Substitutions in an antibody Fv against a YlxP-like protein

A histidine on a β-strand, able both to hydrogen-bond and to pack against aromatic rings, marked the site studied on the YlxP-like protein of a SAR202 cluster bacterium. The surrounding strands and loops mixed valines and leucines with acidic residues. All structures and binding effects described here were computed and would require experimental confirmation.

Target: MNVAACVVTLHLFDTYSLKEKRSLIQSLMTQLRGRYNISLAEVESQEHLSLAVLGISCVNTGAAHAQETLDSVVRFIDSKIVGRAEVVDVQTEVLGGFNC

Starting Fv: VH: EVKLHQSGAELVNPGASVKISCKAPGYFKLGQKIEWVKQRPGHGLEWIGEINIVTEKTNYNEKFKDKATFTADTSSNTAYMQLSSLTSDDSAVYYCAKIIWIYWGQGTTVTVSS VL: DIELTQSPSSMYASLGERVTITCKASQDVGKKVNWFQQKPGKSPKTLIYHASYLMDGVPSRFSGSGSGQDYSLIISSLEFEDMGIYYCLQNYSKPRTFGGGTKLELK

Predicted starting complex, target first:
């Protein structure tokens, strides 16, 4: 069993309140959960208006498949946020060795 | 607010080892990495390497591969860096950082006596 | 390894002056450049990430620009509290590398 996880760092354009930020981020997370079999949350920098840090994970039997799912998630984020935000960093890890 | 807290200053003898801690609380640690940086007086900043707190996967700058060893304790959200075979060149301030270098620890001064 | 050539290494400037610090990478780093300010005895403070995005709480007189290999930090009107050492970092490839620093002193 393999767990892939990534940390996606976003810069948010023209966000002037935490309410606006929350709305944008919740909308994105809802779309992602509806499209992909993943776990995700905002994991850092909740107090910042222009910065969002998302943690995303998935499980697969193959490490390559888990990685491909997260790659697809990052591409989807990138395409859906054009003009509203930008992906400025992605850090990915695969945790293997769960012999179930 | 402090997002990274490092252990206190160390005065050590040449040839000894020292272990520095960096406490890094966070909601989601699996994909997060802790960066380690060296700053000598009169020199700039040097990247030592990084560790993922949960997986303990590491990347070392080749310059420090035989000097630094990273470990972590997931239950306490703490990363460690051990420096071995200390010389005067190892006297420096050491920093940890996370989240694309946005959060920095307060620094740990290591002084290697002559 | 990607080398970052930071210029100048030191400079003197008067209050209210426009200050420009440059960081030239040995190859394209895809805007994965951060700028830090460090005051004596303090840890580095992030001013700018991804070449041009200002951290919340950093004064608007700070800005960043650049793409490819050429990046700049600009202080539009120097204030007394802006004295210190400025560093760039590339976060594009490993090993991560820093510029040599720019010491900014009051004239």
């Amino acid at each position: 069993m393999n767990v892939a996880a990534c940390v996606v760092t976003l810069h948010l354009f023209d966000t002037y309140s935490l309410k606006e930020k929350r709305s944008l981020i919740q909308s994105l997370m809802t779309q992602l959960r509806g499209r992909y079999n993943i776990s995700l949350a905002e994991v850092e920098s909740q107090e910042h208006l222009s910065l969002a840090v998302l943690g995303i994970s998935c499980v697969n039997t193959g490490a390559a498949h888990a990685q491909e799912t997260l790659d697809s998630v990052v591409r989807f984020i990138d395409s859906k946020i054009v003009g509203r935000a930008e992906v400025v960093d992605v850090q990915t890890e695969v945790l293997g060795g769960f012999n179930c | 607010e402090v997002k990274l807290h490092q252990s206190g200053a160390e005065l050590v003898n040449p040839g000894a080892s020292v272990k520095i801690s960096c406490k890094a609380p966070g909601y989601f640690k699996l994909g997060q990495k802790i960066e380690w940086v060296k700053q000598r007086p009169g020199h700039g900043l040097e990247w030592i390497g990084e560790i993922n707190i949960v997986t303990e996967k590491t990347n070392y700058n080749e310059k420090f591969k035989d000097k630094a060893t990273f470990t972590a304790d997931t239950s306490s959200n703490t990363a460690y860096m051990q420096l071995s075979s200390l010389t005067s060149d190892d006297s420096a301030v050491y920093y940890c950082a996370k989240i694309i270098w946005i959060y920095w620890g307060q620094g740990t001064t290591v002084t290697v006596s002559s | 390894d990607i080398e970052l050539t930071q210029s100048p290494s030191s400079m003197y400037a008067s209050l209210g002056e426009r200050v420009t610090i440059t960081c030239k990478a040995s190859q394209d780093v895809g805007k994965k450049v951060n700028w830090f300010q460090q005051k004596p005895g303090k840890s580095p403070k992030t001013l700018i990430y991804h070449a041009s995005y200002l951290m919340d709480g950093v004064p608007s007189r700070f800005s960043g620009s650049g793409s490819g290999q050429d990046y700049s930090l600009i202080i539009s009107s120097l204030e007394f509290e802006d004295m210190g050492i400025y560093y760039c970092l590339q976060n594009y490839s490993k090993p991560r590398t820093f510029g040599g620093g720019t010491k900014l002193e009051l004239k």

Numbering is sequential along each chain, and antibody residues carry a chain label. Initially, light-chain Tyr49 and Tyr53 met target His11, while the heavy-chain loops reached target Val43, Glu44, Glu93 and Leu95. Each step modified the current lead and was compared with it.

Step 1 changed heavy-chain lysine 29 to tyrosine in CDR-H1 and valine 54 to phenylalanine in CDR-H2, and the modelled interface improved. Neither original residue had a steady contact, whereas the rings reached target Val43 and Leu95, respectively, probably burying more nonpolar surface. Heavy-chain Tyr27 left target Val43. Both substitutions were kept.

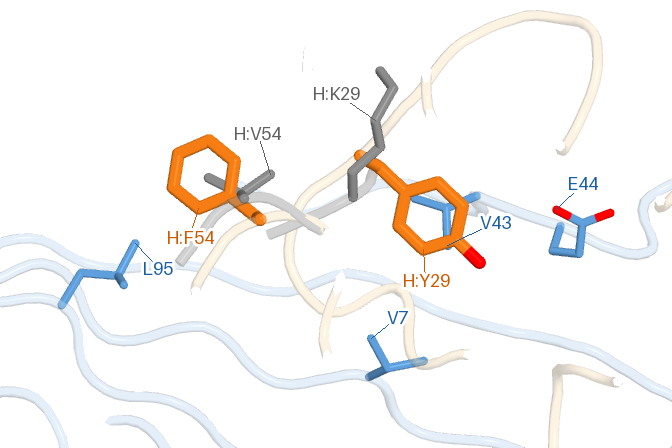
Heavy-chain lysine 29 to tyrosine and valine 54 to phenylalanine, with old side chains gray, new ones orange, and target Val7, Val43, Glu44 and Leu95 blue. In every panel, a dashed line is a polar contact in that particular model; the description keeps to bonds found in a majority of the models.

Step 2, light-chain tyrosine 49 to histidine, was predicted to be severely damaging. This framework tyrosine had hydrogen-bonded to target His11 and the Ser50 backbone while resting against His11, Leu51 and Val88. The smaller ring may not have spanned these partners, although the variant could not be placed reliably.

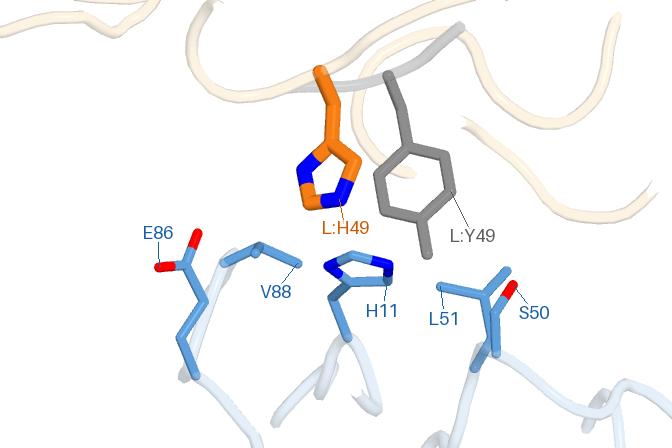
Light-chain tyrosine 49 to histidine, with target His11, Ser50, Leu51 and Val88.

Step 3 combined heavy-chain threonine 55 to tryptophan in CDR-H2 with light-chain tyrosine 53 to threonine in CDR-L2, and greatly underperformed in silico. The original threonine had touched target Leu95. The tyrosine had covered target His11, Phe13, Glu86 and Val88 and hydrogen-bonded to Glu86. Lost aromatic packing was a plausible cause, but no dependable complex emerged.

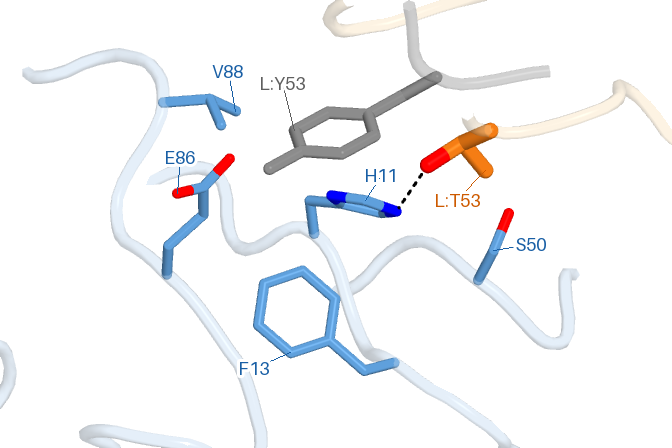
Light-chain tyrosine 53 to threonine, with target His11, Phe13, Glu86 and Val88.

In step 4, light-chain tyrosine 49 to tryptophan and aspartate 56 to glycine were together predicted to be very harmful. The CDR-L2 aspartate had hydrogen-bonded to target His48 and the Leu49 backbone, and glycine offered no side chain for such bonds. The binding geometry was uncertain, and the effects could not be separated.

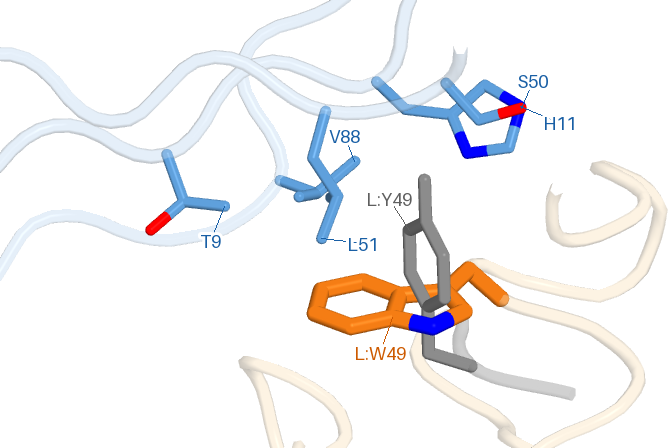
Light-chain tyrosine 49 to tryptophan, with target Thr9, His11, Leu51 and Val88.

Step 5 changed heavy-chain isoleucine 99 to valine in CDR-H3 and light-chain tyrosine 49 to valine, and the variant was predicted to bind far worse. The isoleucine had lain against target Glu44 and Val53. Shortening both side chains may have left gaps, though no trustworthy model was obtained.

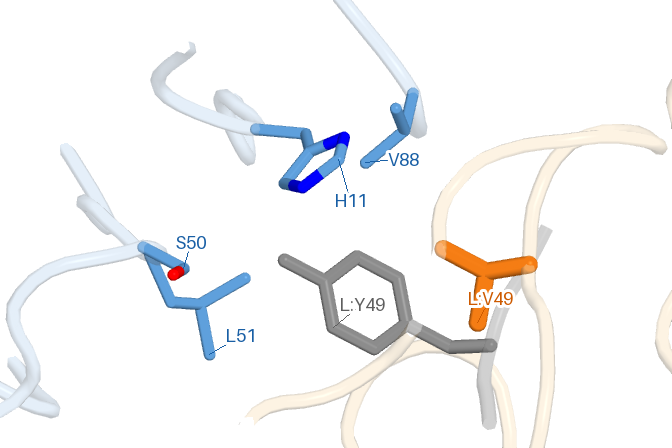
Light-chain tyrosine 49 to valine, with target His11, Ser50, Leu51 and Val88.

Step 6 paired heavy-chain tyrosine 29 to phenylalanine with light-chain tyrosine 49 to tryptophan, and the modelled interface deteriorated sharply. The phenylalanine spread onto more target residues, including Ala5, Val7 and Ile56. The tryptophan still packed but made no hydrogen bond to target His11 or Ser50, and light-chain His50 and Tyr53 lost contacts with target Glu86. Broader packing apparently did not offset these losses.

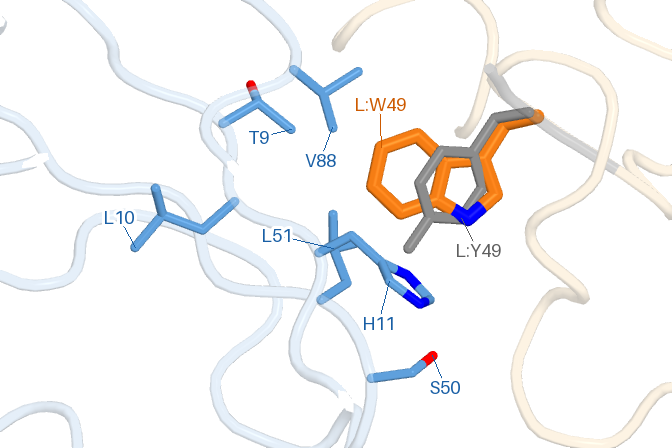
Light-chain tyrosine 49 to tryptophan, with target Thr9, Leu10, His11, Leu51 and Val88.

Step 7, light-chain tyrosine 49 to leucine and asparagine 91 to methionine in CDR-L3, underperformed markedly in silico. Leucine, with neither ring nor hydroxyl, retained only target Val88. The methionine merely grazed target Gln91, as the asparagine had grazed Asp89. Other contacts also disappeared, including that of heavy-chain Phe54 with target Leu95.

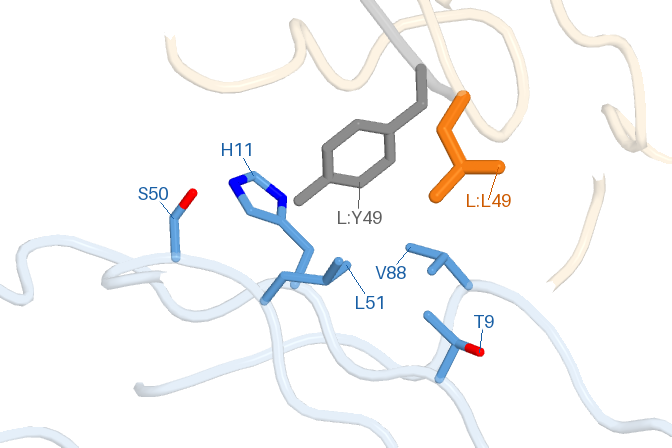
Light-chain tyrosine 49 to leucine, with target His11, Ser50, Leu51 and Val88.

Step 8, light-chain tyrosine 53 to phenylalanine, was predicted to be harmless. The hydrogen bond to target Glu86 vanished while packing against target His11, Phe13, Glu86 and Val88 persisted, suggesting that the ring mattered more than its hydroxyl. With no clear gain, the tyrosine stayed.

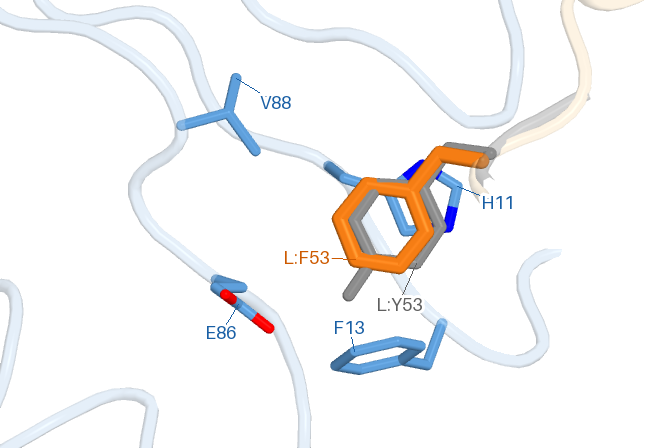
Light-chain tyrosine 53 to phenylalanine, with target His11, Phe13, Glu86 and Val88.

Step 9 changed heavy-chain tyrosine 103 to arginine in CDR-H3 and light-chain tyrosine 49 to phenylalanine, a pair predicted to be highly damaging. The heavy-chain tyrosine had leaned on target Glu44 and hydrogen-bonded to Ser45. Both positions thus lost a hydroxyl, but the model was too uncertain to show the new contacts.

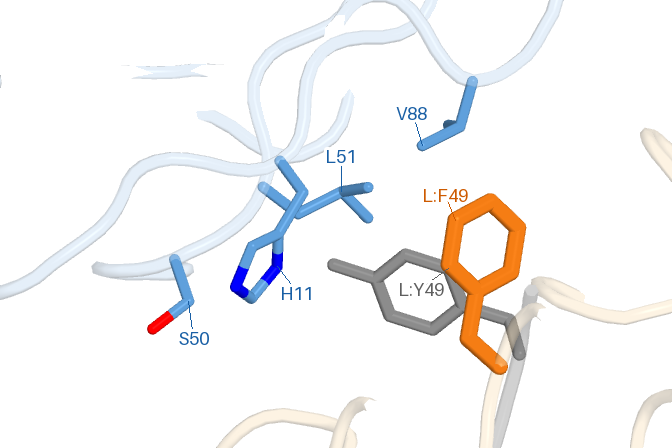
Light-chain tyrosine 49 to phenylalanine, superposed on the earlier complex, with target His11, Ser50, Leu51 and Val88.

Step 10, heavy-chain isoleucine 99 to leucine, outperformed the current lead in silico and was retained. Leucine kept target Val53 but released Glu44, which gained a hydrogen bond from heavy-chain Tyr29 and lost its salt bridge to heavy-chain Lys3. Heavy-chain Asn52 also gained a hydrogen bond to target Glu93. Moving the side-chain branch may have let neighbouring loops settle better.

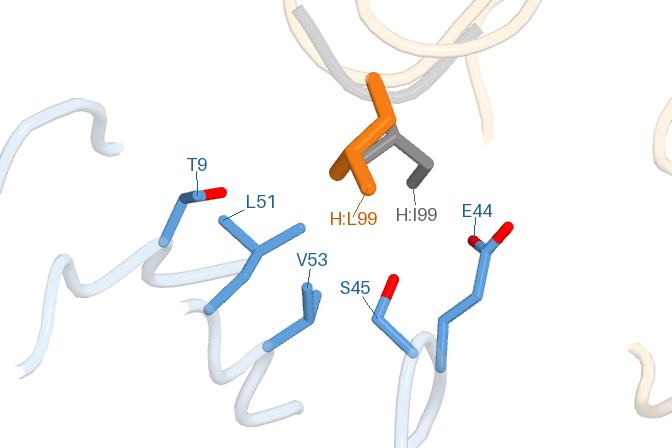
Heavy-chain isoleucine 99 to leucine, with target Glu44, Leu51 and Val53.

With heavy-chain tyrosine 27 to proline and leucine 99 to proline, the step 11 variant was predicted to bind worse. Heavy-chain position 27, in CDR-H1, had no steady contact before or after. At heavy-chain position 99, packing against target Val53 gave way to a glancing contact with Gln91, and proline may also have strained the loop.

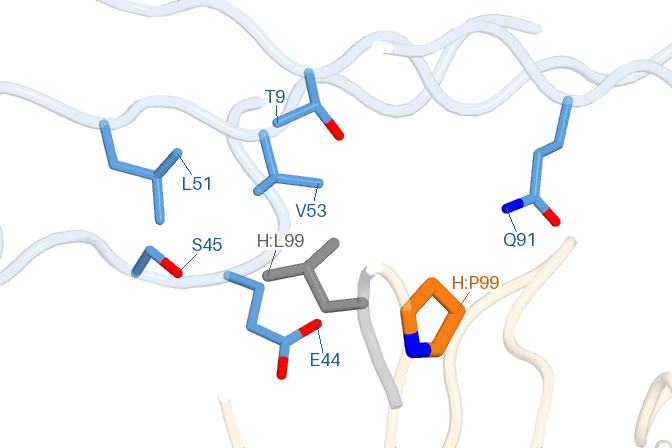
Heavy-chain leucine 99 to proline, with target Glu44, Val53 and Gln91.

Step 12, heavy-chain threonine 55 to isoleucine and lysine 98 to tyrosine in CDR-H3, was predicted to be harmful. Isoleucine added target Glu93 to the existing Leu95 contact, while tyrosine replaced the salt bridge to target Glu44 with a hydrogen bond and packing. The missing charge may have mattered, although heavy-chain Tyr29, Asn52 and Phe54 also lost contacts.

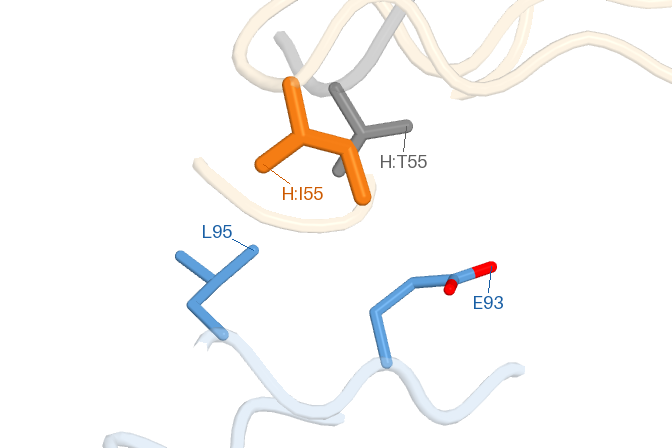
Heavy-chain threonine 55 to isoleucine, with target Glu93 and Leu95.

In step 13, heavy-chain threonine 55 to isoleucine and lysine 57 to arginine were predicted to be tolerated, without clear benefit. Packing shifted from target Leu95 to Glu93, and arginine formed a salt bridge to Glu93, which lysine had scarcely reached. The cost of stripping water from the charges may have cancelled the gain. Neither substitution was kept.

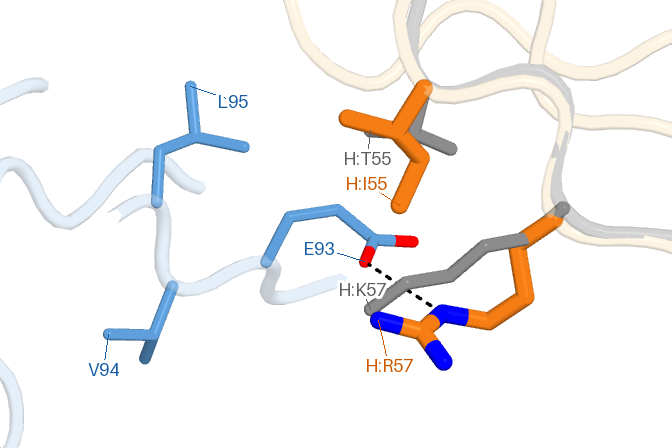
Heavy-chain threonine 55 to isoleucine and lysine 57 to arginine, with target Glu93, Val94 and Leu95.

Step 14 introduced heavy-chain tyrosine 103 to tryptophan and light-chain tyrosine 49 to phenylalanine, and the modelled interface deteriorated greatly. The heavy-chain tyrosine had by then hydrogen-bonded to target Ser45 and His48, whereas tryptophan only brushed Glu44 and Ser45. Phenylalanine still met target His11 and Val88 but lost Leu51 and the hydrogen bonds. Aromatic character alone seemed insufficient at one or both positions.

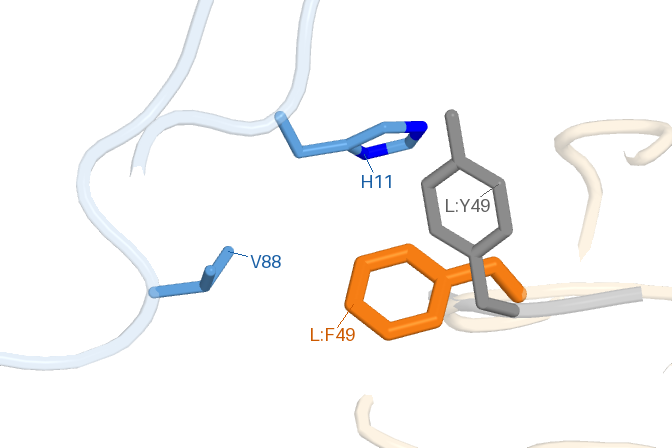
Light-chain tyrosine 49 to phenylalanine, with the earlier binder superposed on the new complex, beside target His11 and Val88.

Step 15, heavy-chain tyrosine 29 to isoleucine and tyrosine 103 to arginine, gave a variant predicted to bind much worse. Isoleucine retained target Val7 and Val43 but lost Glu44. Arginine formed a salt bridge to target Glu44 and kept the Ser45 hydrogen bond, but lost that to His48. The new charge pair apparently could not compensate for removing the tyrosines.

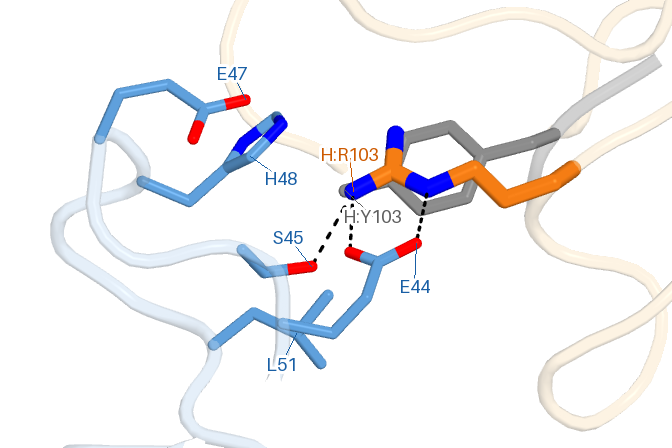
Heavy-chain tyrosine 103 to arginine, with target Glu44, Ser45 and His48.

Step 16 joined heavy-chain asparagine 52 to methionine in CDR-H2 with light-chain methionine 55 to phenylalanine in CDR-L2, and was predicted to be advantageous. The new methionine exchanged a hydrogen bond to target Glu93 for packing against Gln91 and Glu93, while heavy-chain Thr55 and the heavy-chain Gly31 backbone took up hydrogen bonding to that glutamate. The phenylalanine turned a marginal contact with target His48 into packing, plausibly ring against ring. Both were carried forward, their separate contributions unresolved.

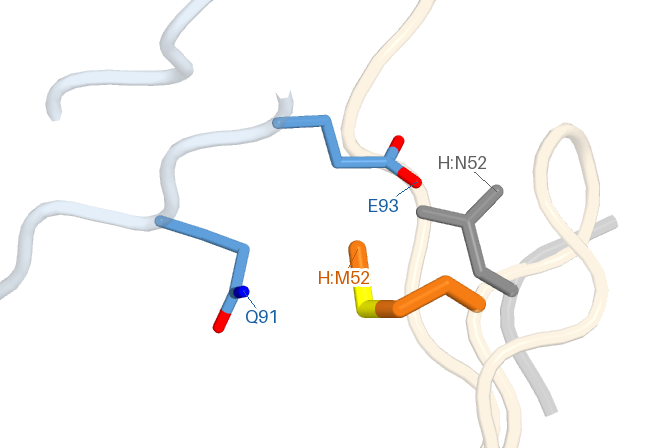
Heavy-chain asparagine 52 to methionine, with target Gln91 and Glu93.

Step 17, heavy-chain leucine 30 to proline and glycine 31 to alanine, was predicted to be helpful. Proline preserved contact with target Ala5 and Leu95. Alanine kept the backbone hydrogen bond to target Glu93 and added packing against Cys6, Val7 and Gln91. Together they may have filled space and stiffened CDR-H1, and both were retained.

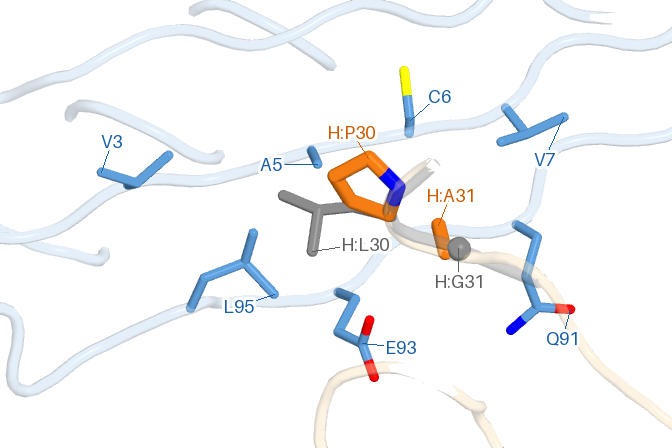
Heavy-chain leucine 30 to proline and glycine 31 to alanine, with target Ala5, Cys6, Val7, Gln91, Glu93 and Leu95.

The best design combined the substitutions of steps 1, 10, 16 and 17 and was predicted to bind far better than the starting Fv.

Final Fv: VH: EVKLHQSGAELVNPGASVKISCKAPGYFYPAQKIEWVKQRPGHGLEWIGEIMIFTEKTNYNEKFKDKATFTADTSSNTAYMQLSSLTSDDSAVYYCAKLIWIYWGQGTTVTVSS VL: DIELTQSPSSMYASLGERVTITCKASQDVGKKVNWFQQKPGKSPKTLIYHASYLFDGVPSRFSGSGSGQDYSLIISSLEFEDMGIYYCLQNYSKPRTFGGGTKLELK

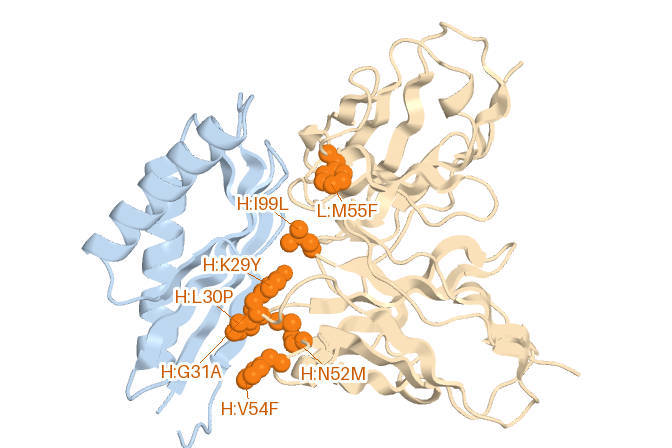
The final complex, with the target pale blue, the binder pale orange and side chains differing from the start as orange spheres.

Around target His11, the predictions favored tyrosine at light-chain 49 and an aromatic ring at light-chain 53. Every variant lacking light-chain Tyr49 fared far worse, although only histidine was tested alone. Around target Glu44 and His48, the favored combination held hydrogen-bonding tyrosines at heavy-chain 29 and 103, a positive lysine at heavy-chain 98, and light-chain Phe55 and Asp56. Against target Val53, leucine was preferred to isoleucine at heavy-chain 99.

Along the strands bearing target Val7, Glu93 and Leu95, the predictions favored compact heavy-chain Pro30 and Ala31 with nonpolar heavy-chain Met52 and Phe54. Most of these preferences rested on paired substitutions. The changes to avoid, by these predictions, were replacing light-chain Tyr49, removing the ring at light-chain 53, placing proline at heavy-chain 99, and trading the polar contacts around target Glu44 for extra bulk or a new salt bridge.